Biochemist: The target is a Rap1a immunity protein domain-containing protein from an unclassified Sphingomonas: MSVGTFLTRADALKAQGIGAMLSPEFAALRDEAKAATRQLRAEDEARRAAGKRPIACVPEGSSVGIMKMLDGLNALSPAEKKQPLKDGYARVLAKRYPCG

The starting binder is a nanobody, numbered sequentially: QVQLQESGGGLVQAGGSLRLSCAASGRTFGIYFTGWFRKAPGKEREFVAAIDYGDGKIYYADSVKGRFAFSRDNAKNTVYLQMNSLKPEDTAVYYCVAIREEPDDLRVSTLEVYWGQGTQVTVSS

Co-folded model of the target and the binder:
């Protein structure tokens, strides 16, 4: 699923109100988000095993919450929004917590 | 892990009242949503009432609006559902639910869903 498609579906779900929480669409979008984080974790582990820089350098005790991730994804360029959700997540993390 | 302890269900005559409670324990920081769903025989599980901690707003299903009142006690990590003017159609198992933001090892949060065991509400005519 692309970043753009995810955001469109998330916006549509939010417009239905809180009663749509735990609906099948909510579950589908949550599963997509979880798959993106699993793919990122696998990529980060592969980078570490190869001696490469991590995807981002998140300070101890910090994290990117759901709303901050959505804000970051919405701020991506149109070209970035055509990429897989995992790559959007990686881009938001790298912008927010650069290594270097 | 979040554990949810429900109480207050039972048998009541139509027009009566019940108050459900749901106490959260364990890792209660990062709870994004707390609410009530119900499942009646032969019907799909339906939303009843909830609070979204992101905006602080309380929401109700149209079927219970004006009859049910949701409240919370943040100091006790407990939410309540005051159910008034009960109807036989309100007969269901009522489930407490919480959604928690859980950071992973990349410190990106995902949503995890926790359900209580359910409490039976039976409204006789």
């Amino acid at each position: 699923m692309s970043v753009g498609t995810f955001l469109t579906r998330a916006d549509a779900l939010k417009a239905q109100g809180i009663g749509a929480m735990l609906s099948p669409e909510f579950a589908a979008l949550r599963d997509e988000a979880k798959a993106a984080t699993r793919q990122l974790r696998a990529e980060d582990e592969a980078r570490r095993a190869a001696g490469k820089r991590p995807i981002a350098c998140v300070p101890e005790g910090s994290s990117v919450g759901i709303m901050k991730m959505l804000d970051g994804l919405n701020a991506l360029s149109p070209a970035e929004k055509k990429q897989p959700l995992k790559d959007g997540y990686a881009r938001v993390l790298a912008k927010r917590y650069p290594c270097g | 892990q979040v554990q949810l302890q429900e109480s207050g269900g039972g048998l009541v005559q139509a027009g009566g009242s019940l108050r459900l409670s749901c106490a959260a324990s364990g890792r209660t920081f990062g709870i994004y949503f707390t609410g009530w769903f119900r499942k009646a025989p032969g019907k799909e599980r339906e939303f009843v009432a909830a609070i979204d901690y992101g905006d602080g707003k309380i929401y109700y299903a149209d079927s219970v609006k004006g009859r049910f009142a949701f409240s919370r006690d943040n100091a006790k990590n407990t939410v309540y559902l005051q159910m008034n003017s009960l109807k036989p159609e309100d007969t269901a198992v009522y489930y407490c639910v919480a959604i928690r933001e859980e950071p992973d090892d990349l410190r990106v949060s995902t949503l995890e869903v926790y359900w209580g065991q359910g409490t039976q509400v039976t409204v006789s005519s």

Structural biologist: All structures and binding effects here are computed, and none has been tested experimentally.

Biochemist: Does binding get better or worse with D104T+L106I in the binder's CDR3?

Structural biologist: Better, by prediction, so this becomes the running best. Ile106 keeps leucine's contacts with target Leu40 and Arg41 and trades Asp44 for Thr37, while position 104 stays peripheral. The branched side chain may suit this helix, though neither mutation is tested alone.

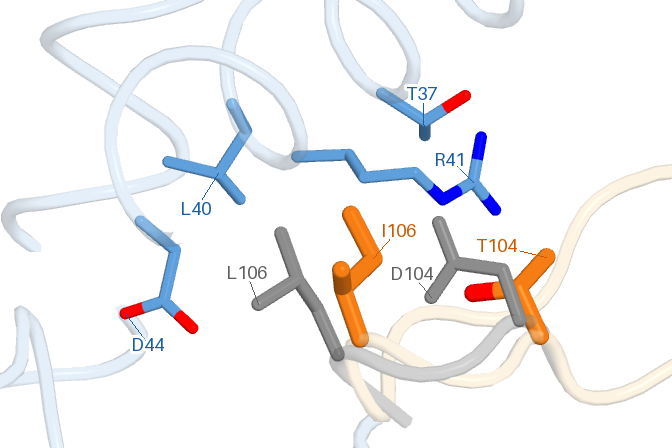
D104T+L106I near target Thr37, Leu40, Arg41 and Asp44, with old side chains gray, new ones orange and target residues blue. In every panel, a dashed line is a polar contact in that particular model; the discussion ignores those that don't recur across predictions.

Biochemist: Is E101T+T104W+I106W worth making?

Structural biologist: Probably not; binding is predicted to fall sharply. Binder Glu101 normally hydrogen-bonds to the backbone of target Ile66. Shortening it and adding two bulky rings leaves no reliable binding pose, so I can't single out a cause.

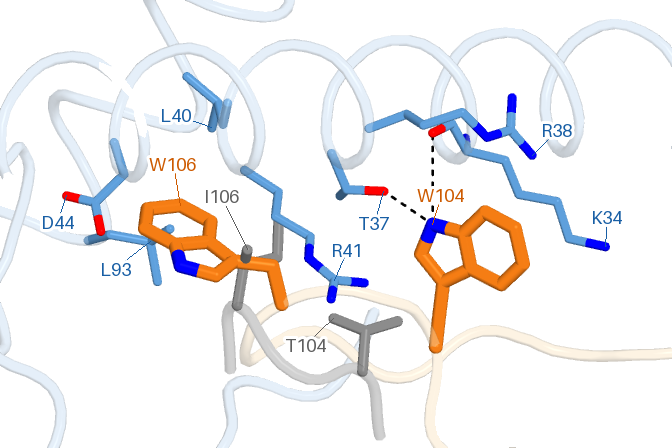
T104W+I106W with target Thr37, Leu40, Arg41 and Leu93.

Biochemist: Is Y59W+R107Q deleterious to binding?

Structural biologist: Yes, the prediction is weaker binding. In CDR2, Trp59 meets target Ile18 just as tyrosine does. Gln107 keeps most of arginine's contacts with the target loop but loses a hydrogen bond to the Pro59 backbone, which may contribute.

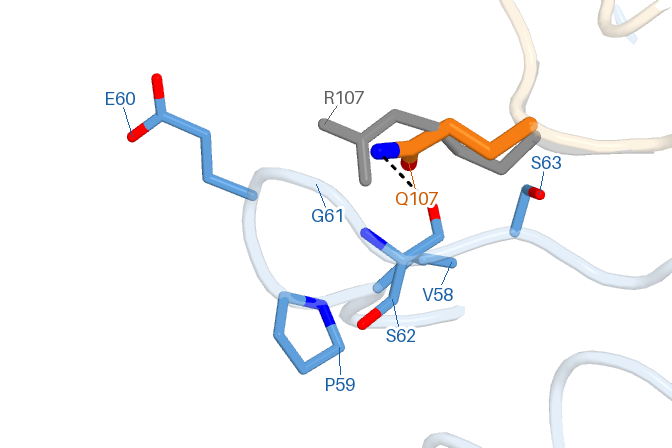
R107Q beside the target loop from Val58 to Ser63.

Biochemist: Does Y32M+E101V+R107Y tend to improve or spoil binding?

Structural biologist: It is predicted to spoil it badly. Valine cannot make Glu101's side-chain hydrogen bond, tyrosine replaces another hydrogen-bonding residue, Arg107, and position 32 starts out only brushing target Met21. No dependable pose emerges to show which matters.

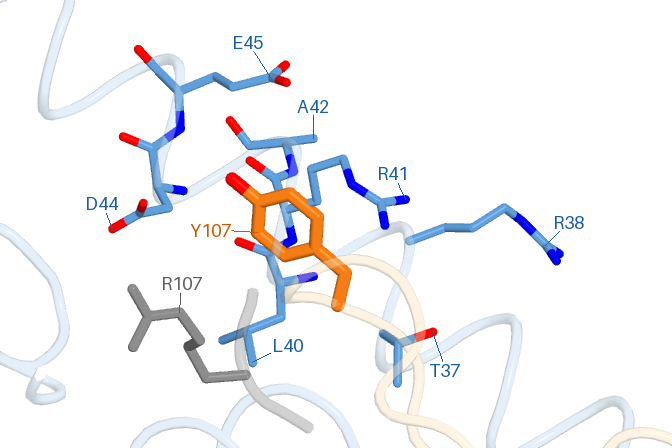
R107Y laid onto the earlier design's pose, near target Thr37, Arg41 and Asp44.

Biochemist: True or false: F33Y+D105E+R107T binds less tightly than the running best.

Structural biologist: True, far less tightly in the prediction. These mutations alter the binder's contact with target Ile18 and Met21, its salt bridge to Arg41 and its hold on the loop. The variant cannot be placed with confidence, so the cause stays open.

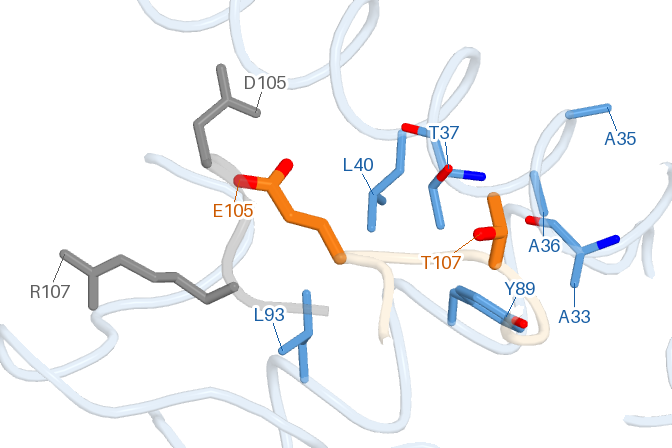
D105E+R107T laid onto the earlier design's pose, near target Thr37, Leu40 and Tyr89.

Biochemist: Better or worse with Y32F+R107G?

Structural biologist: Better, the modeling suggests, and both mutations carry forward. Phe32 in CDR1 now rests against target Met21. Gly107 gives up arginine's side-chain contacts but keeps the backbone hydrogen bond to target Val64, and binder Val108 and Ser109 gain hydrogen bonds to Ser63. Glycine's flexibility may let the two loops settle together.

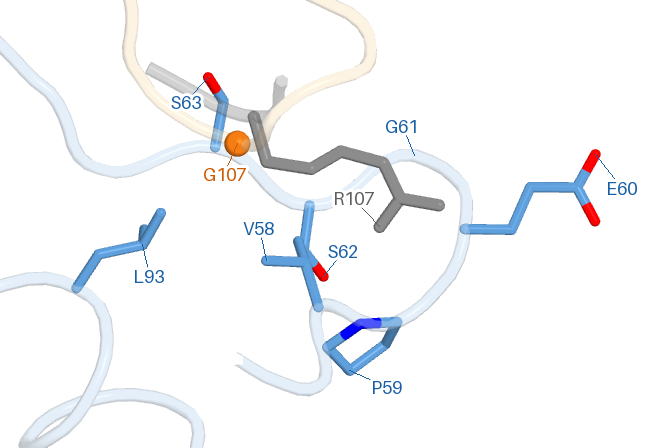
R107G with target Val58, Pro59, Ser62 and Ser63.

Biochemist: Would S109E+T110S be worth it?

Structural biologist: Probably not; a drop in binding is expected. Glu109 forms a salt bridge with target Arg41 but abandons serine's hydrogen bonds to Ser63 and Val64. Ser110, lacking threonine's methyl, loses target Thr37. The new charge pair apparently cannot repay those losses.

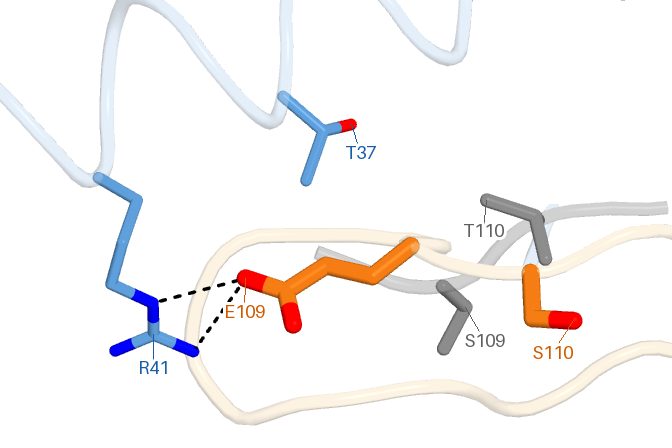
S109E+T110S near target Thr37 and Arg41, with the old binder laid onto the new pose.

Biochemist: Does Y59L+I99V+V113W harm binding?

Structural biologist: Yes, according to the prediction. Leu59 only skims target Ile18. Val99 trades target Leu22 and Phe26 for Met21, and Trp113 also leaves Leu22, as do binder Val97 and Trp115. Binder Phe47 picks it up, but that hydrophobic side chain seems less well enclosed.

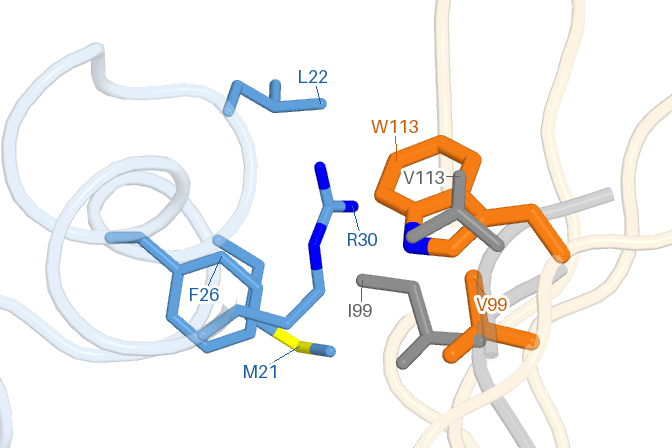
I99V+V113W with target Met21, Leu22, Phe26 and Arg30.

Biochemist: Would D105G+G107K improve binding or spoil it?

Structural biologist: The modeling says it spoils it. Gly105 forfeits the salt bridge to target Arg41. Lys107 reaches target Val58 and Ser63, but the backbones of binder residues 108 and 109 lose their bonds to Ser63. Either mutation could be responsible.

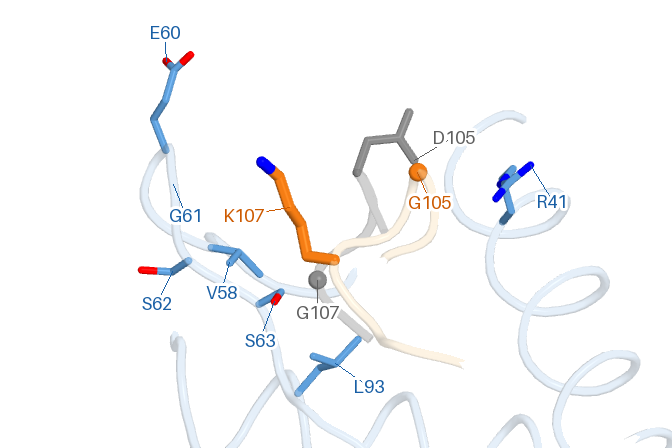
D105G+G107K with target Arg41, Val58 and Ser63.

Biochemist: True or false: F33Y+I99Y+G107H weakens binding.

Structural biologist: True, as modeled. Tyr33 keeps phenylalanine's partners, while Tyr99 leaves target Leu22 and hydrogen-bonds to the Met21 backbone. His107 gains a bond to the target's Ser62 backbone, but binder Ser109 loses most of its own. A side chain at 107 may unsettle its neighbors.

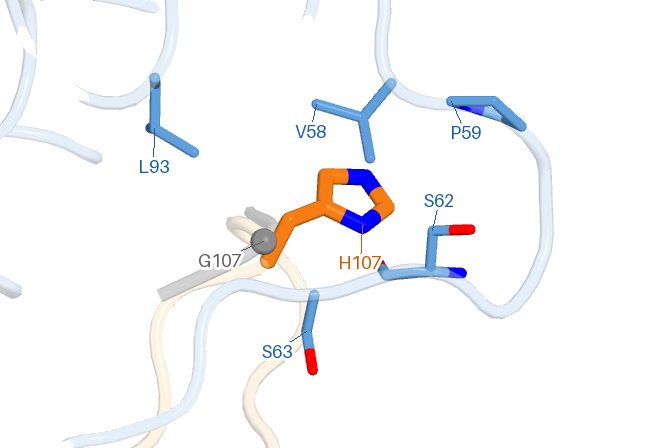
G107H with target Val58, Ser62 and Ser63.

Biochemist: Which way does binding go with F33V+I106W?

Structural biologist: Down, in the prediction. The smaller Val33 keeps target Ile18 but loses Met21. Trp106 reaches target Asp44 and Leu93 while leaving Thr37, and binder Val108 loses target Met69. The big ring may displace nearby residues.

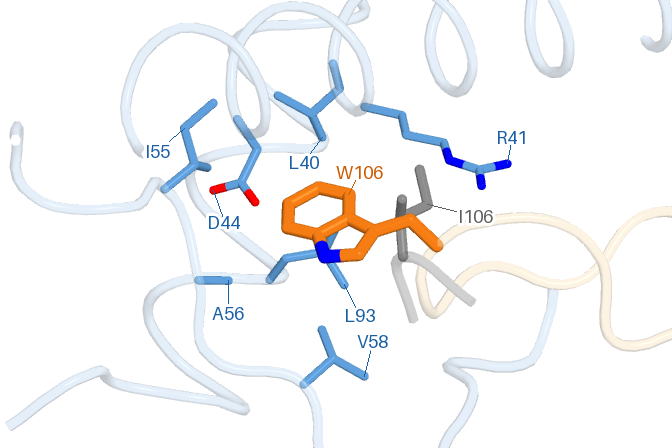
I106W with target Leu40, Arg41, Asp44 and Leu93.

Biochemist: Is there any gain from E101D+G107M+S109K?

Structural biologist: No, a large loss is predicted. Asp101 still bonds to the target's Ile66 backbone but loses glutamate's packing there. Met107 adds bulk against target Val58 and Ser63, and Lys109 keeps only its backbone bond to Val64. Binder Leu111 and Glu112 also lose polar links to target Arg30, so the disturbance appears to spread along CDR3.

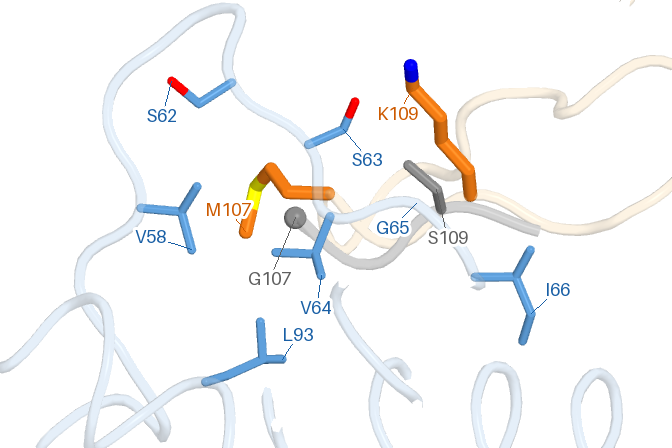
G107M+S109K with target Val58, Ser63, Val64 and Gly65.

Biochemist: Is D52L+D105G+S109L deleterious?

Structural biologist: No, it is predicted to be advantageous and becomes the running best. Leu52 in CDR2 replaces a charge beside target Ile18 with a plausibly better nonpolar partner. Leu109 lies against target Ser63 and Gly65, retaining the backbone bond to Val64. Gly105 drops the salt bridge, while binder Thr104 gains contact with target Thr37 and a backbone bond to Arg41. Credit can't be divided, but that salt bridge looks dispensable here.

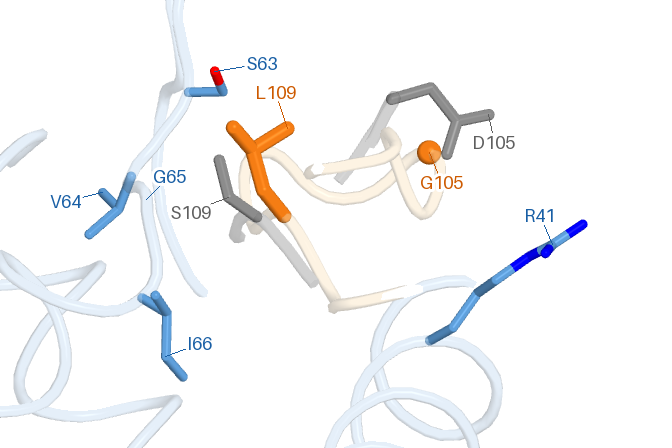
D105G+S109L with target Arg41, Ser63, Val64 and Gly65.

Biochemist: Does F33I+I106F+T110I help or hurt?

Structural biologist: It is expected to hurt. Ile33 keeps target Ile18 and Met21. Phe106 spreads to target Asp44, Ile55, Ala56 and Leu93, yet both it and Ile110 let go of Thr37. Touching more residues may not make up for leaving that one.

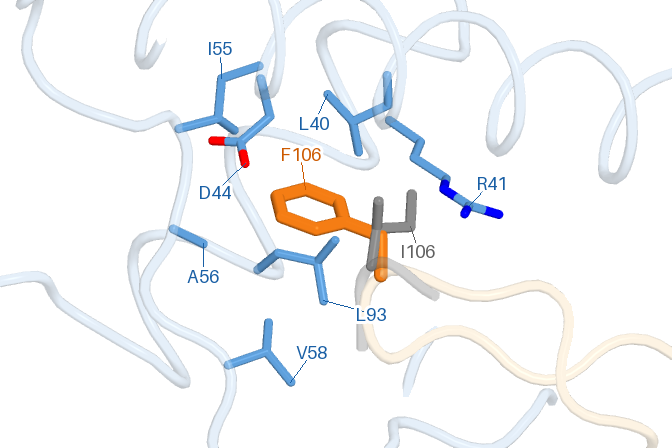
I106F with target Leu40, Arg41, Ile55, Ala56 and Leu93.

Biochemist: True or false: Y59N+L109T+V113M binds less tightly than the running best.

Structural biologist: True, by prediction. Asn59 still meets target Ile18, though without an aromatic face. Thr109 swaps leucine's packing for a bond to the target's Ile66 backbone. Met113 and binder Ile99 both shift from target Leu22 to Phe26, so poorer burial of Leu22 may again contribute.

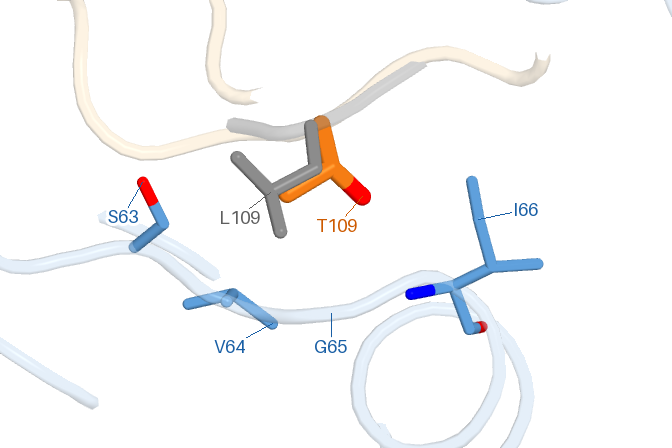
L109T with target Ser63, Val64, Gly65 and Ile66.

Biochemist: Better or worse with T104Q+G107L+L111D?

Structural biologist: Much worse in the model, and the pose shifts. Gln104 leaves the target helix, while Leu107 loses its backbone bond to target Val64 and moves to Arg41, Asp44 and Leu93. Asp111 loses leucine's contacts with target Phe26 and Arg30; a charge probably suits that largely nonpolar spot poorly.

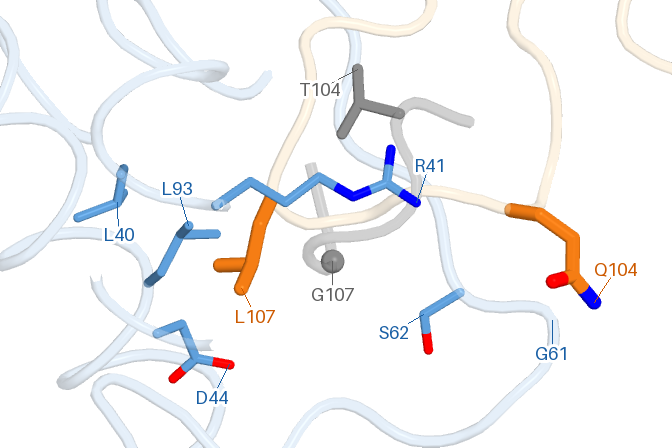
T104Q+G107L near target Arg41, Asp44, Ser62 and Leu93, with the old binder laid onto the new pose.

Biochemist: Is T28I+G54S worth making?

Structural biologist: Not for binding; essentially no change is expected, so the running best stays. Neither position, in CDR1 or CDR2, touches the target consistently before or after.

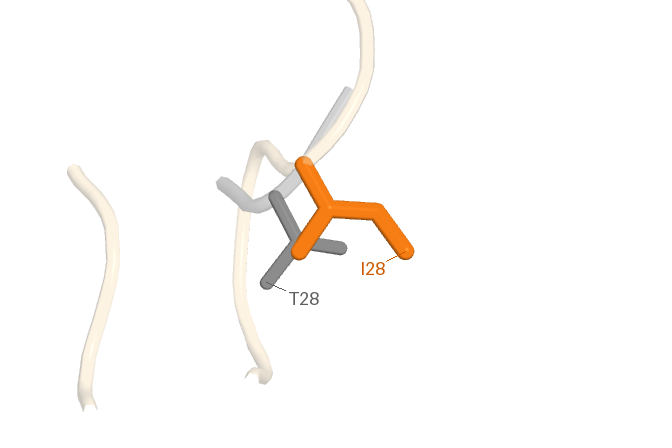
T28I, with no target residue close enough to draw.

Biochemist: Is V108W+E112W harmful?

Structural biologist: Yes, severely, by prediction. Val108 sits among target Thr37, Met69, Tyr89 and Leu93. Tryptophan keeps these, adds Leu40 and Val64 and hydrogen-bonds to Thr37, but may overfill the pocket. Trp112 loses the salt bridge to target Lys34 and finds no replacement, which could matter as much.

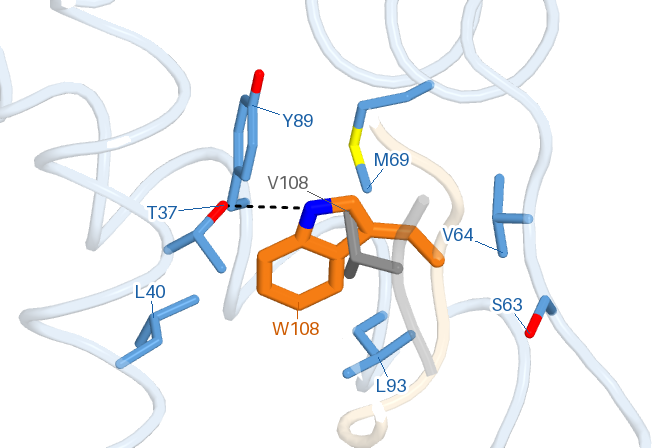
V108W with target Thr37, Met69, Tyr89 and Leu93.

Biochemist: Does I106W+V108I improve or spoil binding?

Structural biologist: It is predicted to spoil it. Ile108 keeps valine's partners. Trp106 gains target Leu93 and a hydrogen bond to Asp44 but again leaves Thr37. Every variant with an aromatic ring at 106 fares worse, although each carries other mutations too.

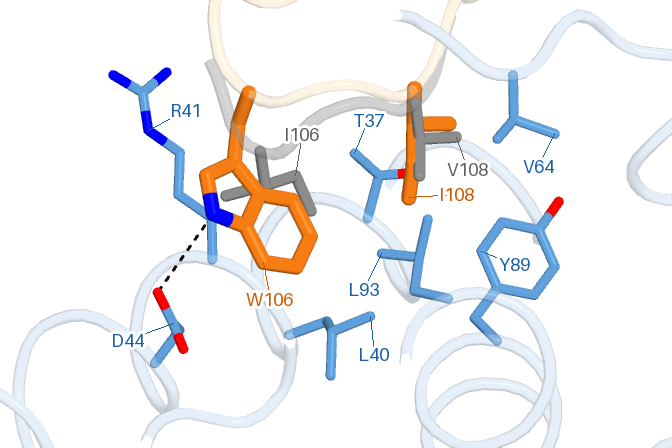
I106W+V108I with target Thr37, Asp44, Tyr89 and Leu93.

Biochemist: Which design is best overall?

Structural biologist: The one carrying Y32F+D52L+D104T+D105G+L106I+R107G+S109L. It is predicted to bind far better than the start, with a confidently modeled interface: QVQLQESGGGLVQAGGSLRLSCAASGRTFGIFFTGWFRKAPGKEREFVAAILYGDGKIYYADSVKGRFAFSRDNAKNTVYLQMNSLKPEDTAVYYCVAIREEPTGIGVLTLEVYWGQGTQVTVSS

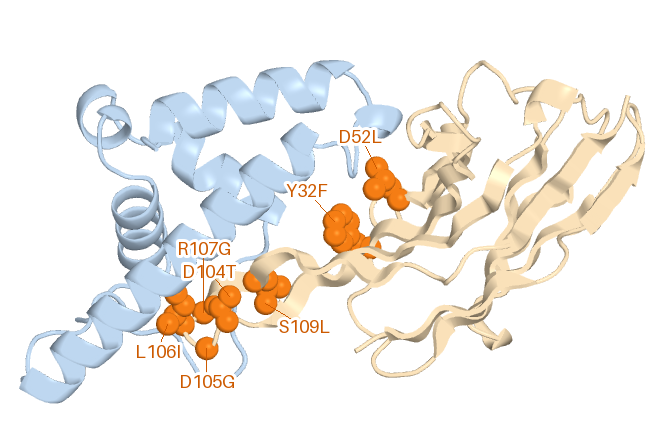
The final complex, target pale blue and binder pale orange, with side chains that differ from the start as orange spheres.

Biochemist: So what does this target want from a binder?

Structural biologist: The predictions favor hydrophobic cover for target Ile18 and Met21, supplied by binder Phe33, Phe47, Leu52 and Tyr59, and for Leu22, supplied by Phe37, Val97, Ile99, Val113 and Trp115.

In CDR3 they favor compact, branched side chains at 104, 106 and 110 against target Thr37, valine at 108 in the pocket by Met69, Tyr89 and Leu93, and leucine at 111 against Phe26 and Ile66. Glycine at 107 and leucine at 109 pair their backbones with target Val64. Binder Glu101 and Glu112 provide polar links to the target's Ile66 backbone and Lys34.

With the caveat that mutations always come in groups, the predictions argue against aromatic rings at 106 or 108, restoring a side chain at 107, charges at 109 or 111, and anything that uncovers target Leu22.